# Designing a minibinder against human CLEC2A

Our target is the C-type lectin domain of human C-type lectin domain family 2 member A, or CLEC2A. The site we are looking at consists mostly of loops, with a few strand residues alongside.

Here is the target sequence: VRDKCFYFSDDTRNWTASKIFCSLQKAELAQIDTQEDMEFLKRYAGTDMHWIGLSRKQGDSWKWTNGTTFNGWFEIIGNGSFAFLSADGVHSSRGFIDIKWICSKPKYFL

And here is our starting binder, with 63 residues and three helices: MSYSNMTQEEFEKEFERVVEKYKDRKGAKDIFANLRRTIEAHAHNFDIEYYAEQLEDIEDILQ

This is the structural model for those sequences.
Amino acid sequence: VRDKCFYFSDDTRNWTASKIFCSLQKAELAQIDTQEDMEFLKRYAGTDMHWIGLSRKQGDSWKWTNGTTFNGWFEIIGNGSFAFLSADGVHSSRGFIDIKWICSKPKYFL
Amino acid sequence: MSYSNMTQEEFEKEFERVVEKYKDRKGAKDIFANLRRTIEAHAHNFDIEYYAEQLEDIEDILQ
Repeated sequence: VRDKCFYFSDDTRNWTASKIFCSLQKAELAQIDTQEDMEFLKRYAGTDMHWIGLSRKQGDSWKWTNGTTFNGWFEIIGNGSFAFLSADGVHSSRGFIDIKWICSKPKYFL
Repeated sequence: MSYSNMTQEEFEKEFERVVEKYKDRKGAKDIFANLRRTIEAHAHNFDIEYYAEQLEDIEDILQ
């Protein structure tokens, strides 16, 4: 939050469509870099599930949508390839469900 | 097991089975409500593969 702007969608889409939406807004699916970011996003997301900007290929490490490798500072639950934020933490799925999403971009690009 | 061969009626039965199986899981009510709304909105243009993928993903999430 301090160094990022977050957009919380009102609509629902699968992960890939959500990524495209964020890109069209010159943003990325949410990058969560600090515990403060995590707490802020959980607070504003409420009870809804939201796609975030982590994905992985089979057998690979998780990566943020900008290509940066996720360093594992929080757990991603499940065996899926696409991550979403839930009230009880970060989970993963195959990326097909229609849920809300969060975009982020650095404040320095405003 | 081919979801592309499932009829709309068969899918609706499978959907209800999954709803009953996971109805008490966290987040299930909102997820199933969203999918129901989507199915009802597209009843005349039913795309079984799309909804089958949704349902598979939901089961993986709620397990």

Keep in mind that every structure and binding effect here comes from computation, with nothing measured in the laboratory.

At the start, binder helix 3 lies along target residues S93 to D98. The binder's D57 hydrogen-bonds to target S93 and to the target backbone from R94 through I97, while its E56 and D60 form salt bridges with target R94. Helix 2 reaches target M49 and D98.

Each candidate is made from the best design so far, the parent sequence, and compared with it. Residues belong to the binder unless I assign them to the target.

## I31L/E53N/D57W/D60W

We begin with I31L/E53N/D57W/D60W, and the predicted effect is negative. The candidate cannot be placed reliably on the target. In the parent sequence, I31 rests on target M49 and E53 on target F96. Tryptophan can reproduce neither D57's backbone hydrogen bonds nor D60's salt bridge, which may explain the result.

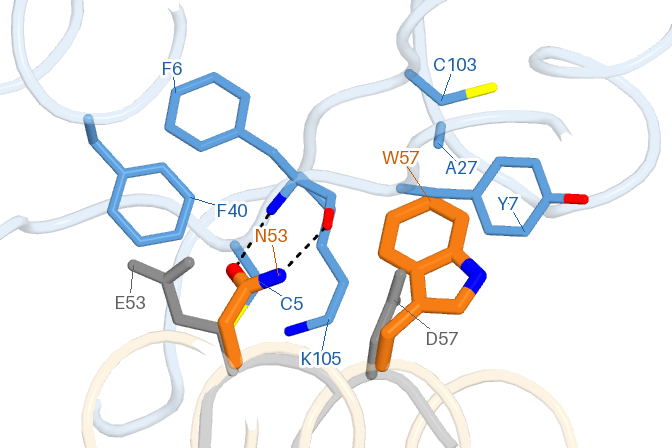
D57W and E53N near target F6, Y7 and F40, with the old binder laid onto the new pose, old side chains gray, new ones orange and target residues blue. In every panel, a dashed line is a polar contact in that particular model; the discussion ignores those that don't recur across predictions.

## K26R/N34K/D57N/I61F

K26R/N34K/D57N/I61F also has a negative predicted effect, and its pose is uncertain. Asparagine keeps D57's size but lacks the charge that suits backbone NH groups. That is only one suspect: we also replace N34, which bonds to the backbone of target D98, and I61, which lies against target F84, S93 and I97.

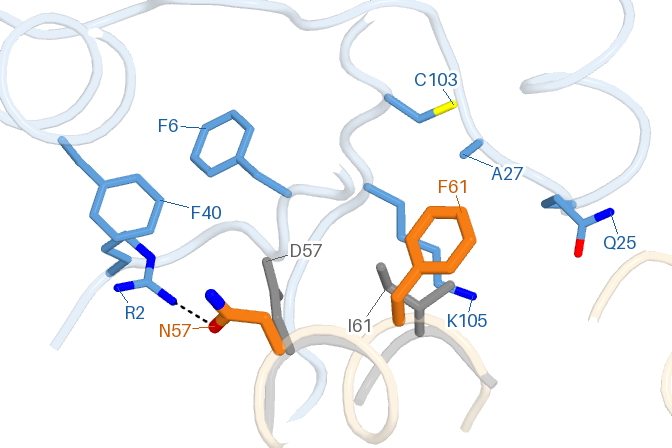
I61F and D57N near target F6, Q25 and F40, with the old binder superimposed on the new pose.

## N5D/E12L/D30N/Y50R

For N5D/E12L/D30N/Y50R, the predicted effect is strongly positive. On helix 2, D30N removes a negative charge beside target D48. On helix 3, Y50R turns a hydrogen bond with target D98 into a salt bridge, and T38 and Q54 gain hydrogen bonds to that same aspartate. Positions 5 and 12 make no lasting contact. Better charge matching seems the likely reason, though no change is isolated. This becomes the parent sequence.

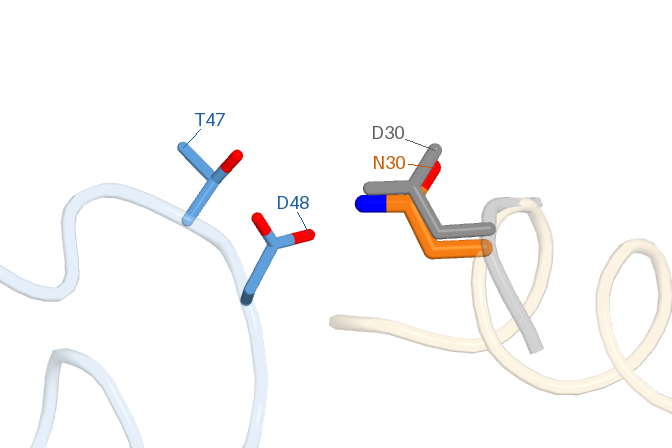
D30N beside target T47 and D48.

## K26Y/G27I/D60Y/I61L

Next comes K26Y/G27I/D60Y/I61L, whose predicted effect is about neutral. Loop residue I27 settles against target F84 and H91. Y60 trades the salt bridge for packing against target N79 and R94, plus a backbone hydrogen bond. But L61 retains only target F84, and N34, T38 and E56 lose polar contacts. Gains and losses may cancel, and we keep the parent sequence.

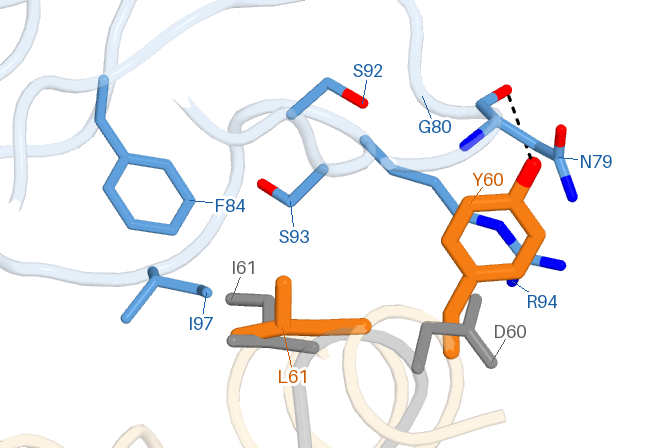
I61L and D60Y among target N79, F84, R94 and I97.

## Y51F

The single change Y51F gives a negative predicted effect. It removes a hydroxyl from helix 3, where neither ring steadily touches the target. The cost is probably indirect: T38 and Q54 lose their hydrogen bonds to target D98, although R37 gains one to target T12.

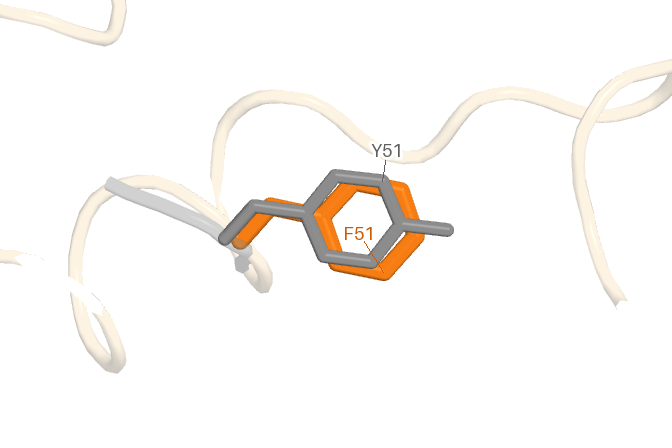
Y51F, with no target residue close enough to draw.

## H44K/Y51F

With H44K/Y51F, the predicted effect is roughly neutral. Neither position engages the target. R50 and Q54 lose their bonds to target D98, while Q54 finds the backbone of target F96. The loop change H44K apparently offsets Y51F, though the contacts do not show how. The parent sequence stays.

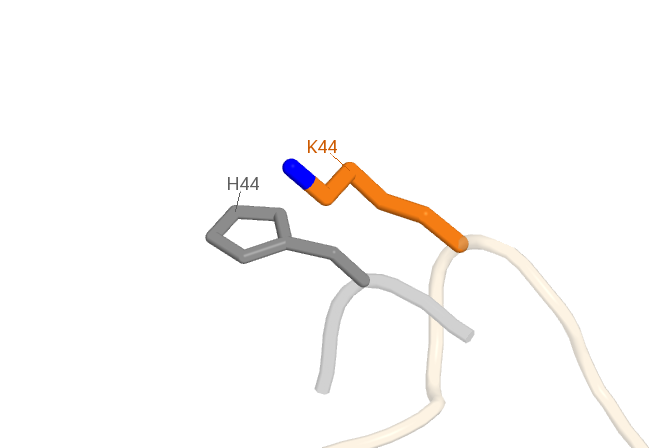
H44K, with no target residue nearby.

## N30F/L35F

The predicted effect of N30F/L35F, both on helix 2, is negative. N30 only grazes target D48, whereas F30 lies against target T47. Position 35 stays out of contact. K26 gains a salt bridge to target D88, but Q54 loses its bond to the backbone of target D98. Perhaps a nonpolar ring at 30 suits this polar patch poorly.

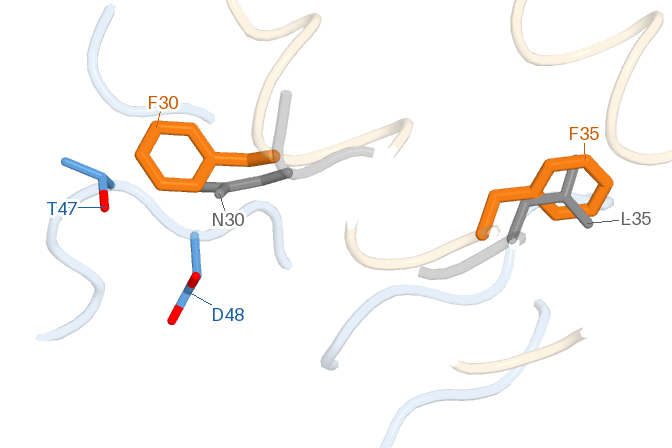
N30F and L35F, with target T47 and D48.

## D5N/I39L/H44K/A52I

D5N/I39L/H44K/A52I comes out negative in the prediction. None of these positions holds a target contact before or after, yet N34, R50 and Q54 each lose a bond to target D98. One possibility is that altered packing within the binder shifts the helices presenting those side chains.

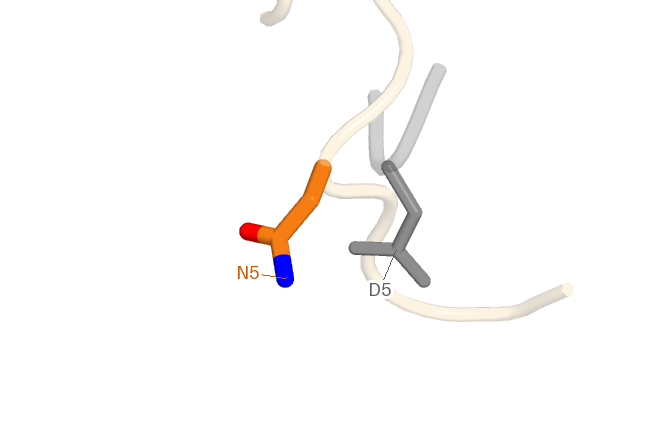
D5N, with the old binder laid onto the new pose and no target residue nearby.

## S2K/N30R/T38N/E53L

Now take S2K/N30R/T38N/E53L: the predicted effect is essentially neutral. R30 hydrogen-bonds to target T47 and forms a salt bridge with target D48. N38 preserves the hydrogen bond to target D98, and L53 still leans on target F96. New salt bridges need not pay off, possibly because charged groups must give up water to form them. We carry nothing forward.

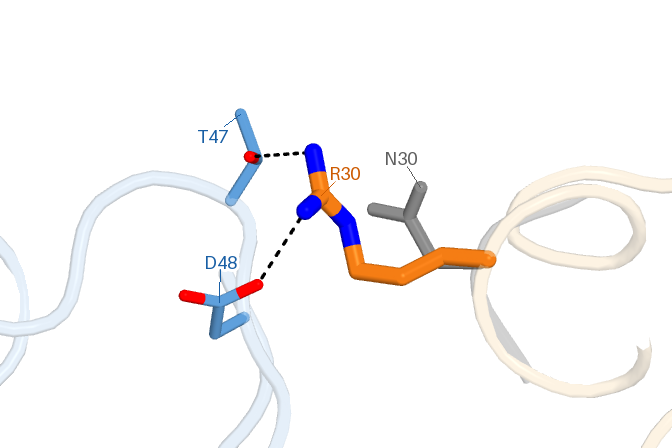
N30R beside target T47 and D48.

## E53R/Q54M/D57W/D60Y

E53R/Q54M/D57W/D60Y has a strongly negative predicted effect, and no dependable pose emerges. These changes rewrite the face of helix 3, replacing Q54, which bonds to target D98, along with D57 and D60, which hold the target's loop backbone and R94. Bulkier, less polar side chains presumably cannot sustain that network.

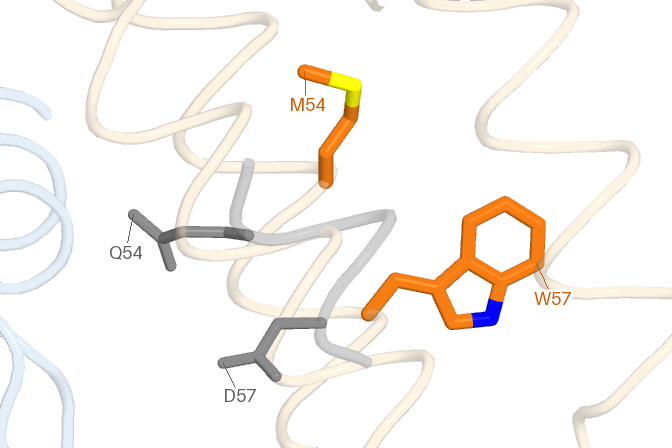
D57W and Q54M, with the old binder overlaid on the new pose and no target residue in range.

## D24G/N30F

For D24G/N30F, the prediction is negative. Loop position 24 stays clear of the target, and this time F30 nestles against target T12 and I99. Meanwhile T38, R50 and Q54 each lose a bond to target D98, so the new packing may come at the expense of more useful polar contacts.

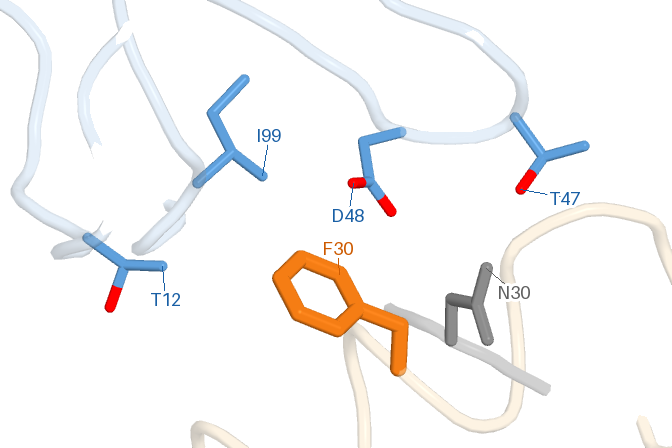
N30F with target T12, T47, D48 and I99.

## K26H/T38R/E53W/D60W

The predicted effect of K26H/T38R/E53W/D60W is large and negative. The binder's placement is unreliable even with D57 intact. Large side chains replace T38, which bonds to target D98, E53 against target F96, and D60 opposite target R94. Crowding and the missing acid at 60 are both plausible causes.

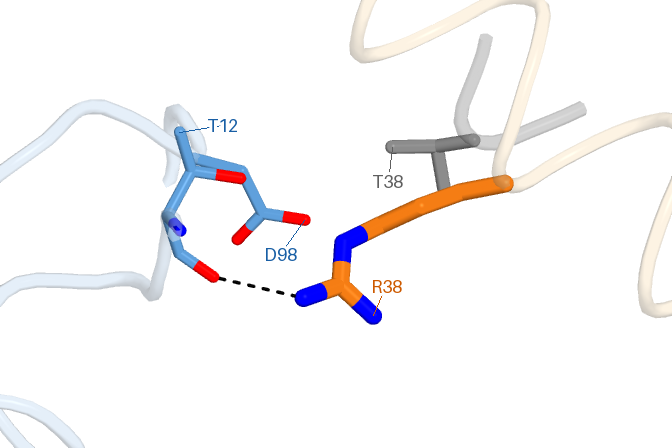
T38R with target T12 and D98.

## I48V/E53I

Two changes on helix 3, I48V/E53I, produce a strongly negative predicted effect. Position 48 makes no stable target contact, and I53 rests on target F96 as glutamate does. Elsewhere, N34 and T38 lose hydrogen bonds to target D98, and E56 loses its salt bridge to target R94. Those same losses occur in the neutral K26Y/G27I/D60Y/I61L, so they hardly explain a drop this large.

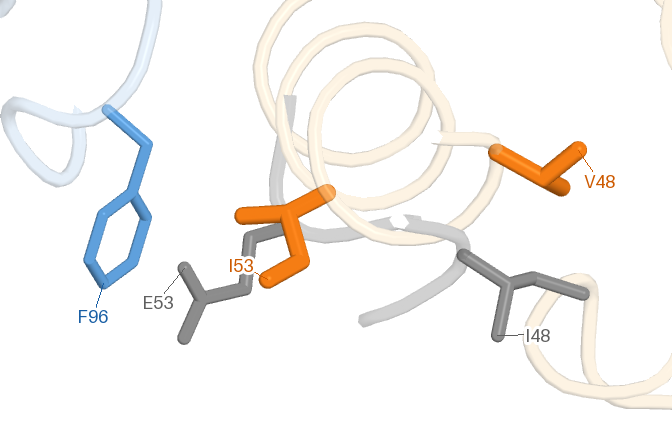
E53I and I48V, with target F96.

## Q8K/L35F

With Q8K/L35F, the predicted effect is positive. Neither position, on helices 1 and 2 respectively, holds a contact with the target. K26 gains packing and a salt bridge with target D88, and N30 bonds to the backbone of target T47, while T38 and Q54 each lose a bond to target D98. The larger F35 might adjust how helix 2 sits, but I48V/E53I shows the same gains, so the explanation is incomplete. We adopt both changes into the parent sequence.

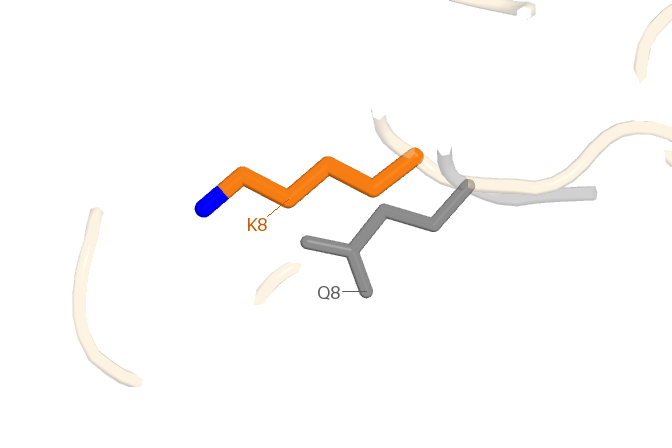
Q8K, with no target residue close by.

## Y3K/N30R/R37K/I48V

Y3K/N30R/R37K/I48V yields a negative predicted effect. R30 again pairs with target T47 and D48, and positions 37 and 48 remain out of contact. However, K3 brings a positive charge near target R94, K26 lets go of target D88, and N34 comes off target M49. Repulsion and lost contacts could both contribute.

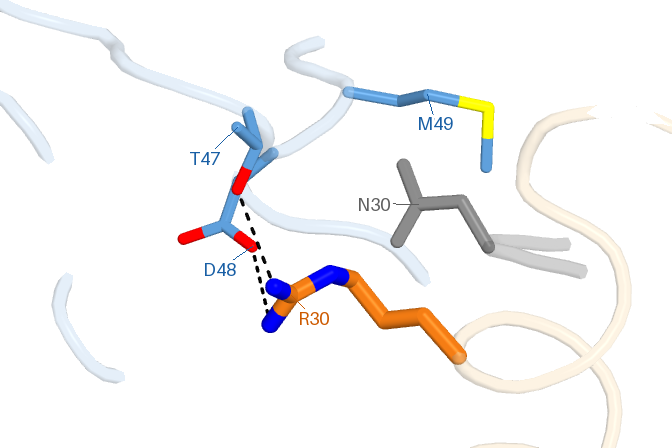
N30R near target T47, D48 and M49.

## T38Q/Y51F/E53Q/Q54F

For T38Q/Y51F/E53Q/Q54F, we get a strongly negative predicted effect. Q38 hydrogen-bonds to target D98, Q53 stays against target F96, and F51 makes no regular contact. My main suspect is Q54F. Glutamine bonds to the target's F96 backbone and D98 side chain, whereas phenylalanine can only press against those residues, potentially leaving their polar groups without partners.

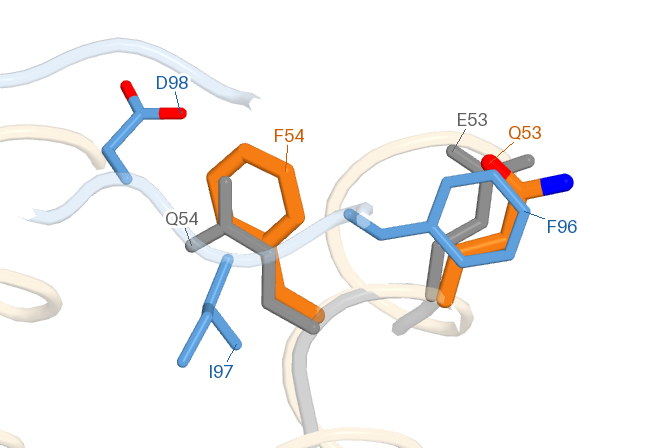
Q54F and E53Q with target F96, I97 and D98.

## Y3K/N45D

The loop changes Y3K/N45D are about neutral in predicted effect. Neither forms a persistent contact, and the interface is unaltered. Here K3 shows no close approach to target R94, so that repulsion seems to depend on context. The parent sequence stands.

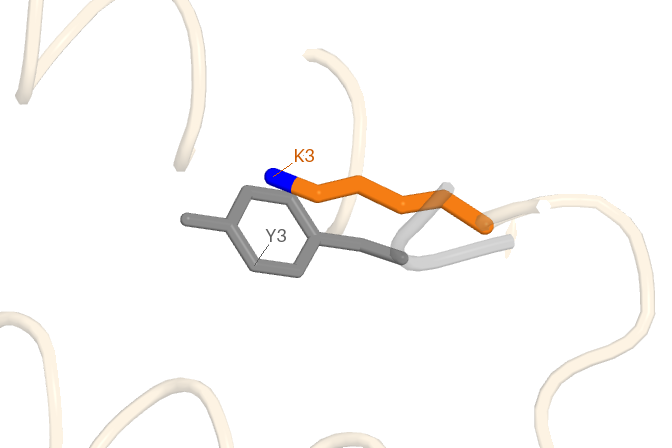
Y3K, with no target residue in range.

## Y51F

We return to Y51F alone, now alongside K8 and F35, and the predicted effect is positive. Position 51 still sits off the interface, and no contact shifts to explain the gain. Remember that this very change is unfavorable before Q8K/L35F. Perhaps F35 alters the internal packing around it, but that is an inference. F51 joins the parent sequence.

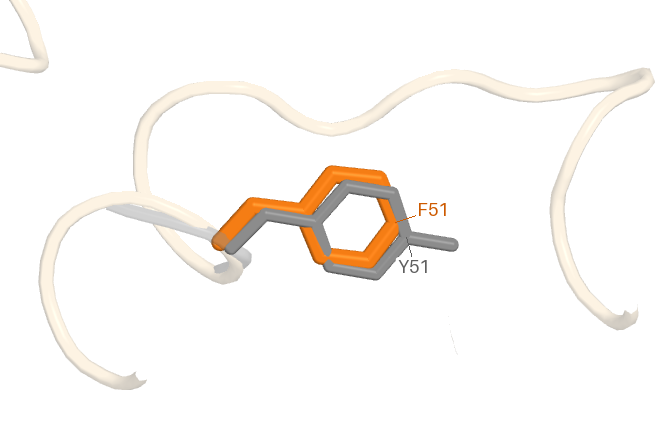
Y51F, with no target residue near enough to show.

## N30F/R50Y

N30F/R50Y has a large negative predicted effect. F30 exchanges a hydrogen bond to the backbone of target T47 for packing. Y50 reduces the salt bridge with target D98 to a hydrogen bond, and Q54 loses its hold on target F96. This fits a preference for a polar residue at 30 and a positive charge at 50, though we cannot separate the two.

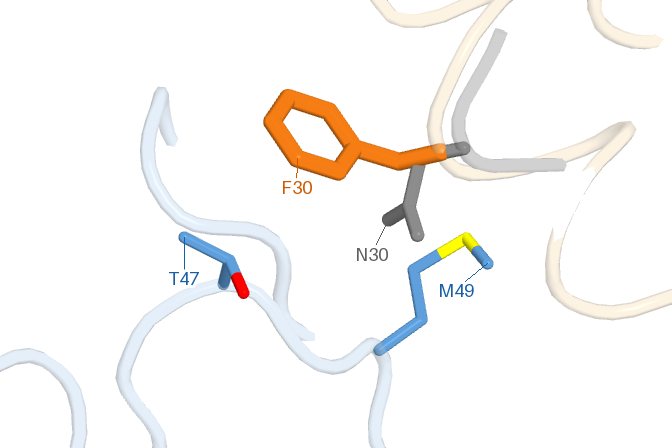
N30F beside target T47 and M49.

## What this target wants from a binder

The best design overall carries N5D/Q8K/E12L/D30N/L35F/Y50R/Y51F. Its predicted binding is far better than that of the starting design, and its interface is modelled with confidence.

Here is its sequence: MSYSDMTKEEFLKEFERVVEKYKDRKGAKNIFANFRRTIEAHAHNFDIERFAEQLEDIEDILQ

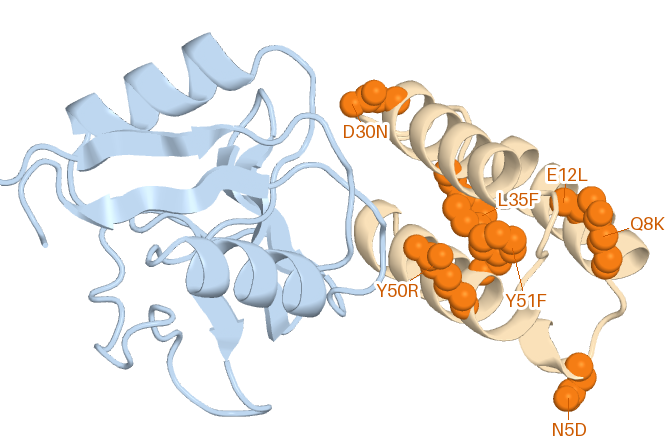
The whole final complex, with the target pale blue, the binder pale orange and side chains that differ from the start as orange spheres.

So what do the predictions favor? At the center, they favor a small acid, D57, to bind target S93 and the target backbone from R94 to I97. Beside it, the acids E56 and D60 pair with target R94. Target D98 is best met by a positive charge at 50 and hydrogen-bonding amides at 34 and 54.

Around that polar center, the favored design places aliphatic side chains: I31 on target M49, I58 on target I97 and I61 on target F84. E53 lies against target F96. At the edge, a neutral, polar N30 suits target T47 and D48, and K26 complements target D88.

The predictions argue against replacing D57, putting hydrophobic residues at 54, or using phenylalanine at 30 or tryptophan at 60, although each of these is tested only alongside other changes. They also suggest keeping like charges away from target D48 and R94. And away from the interface, they favor F51 once K8 and F35 are present, so judge each change in the sequence that will carry it.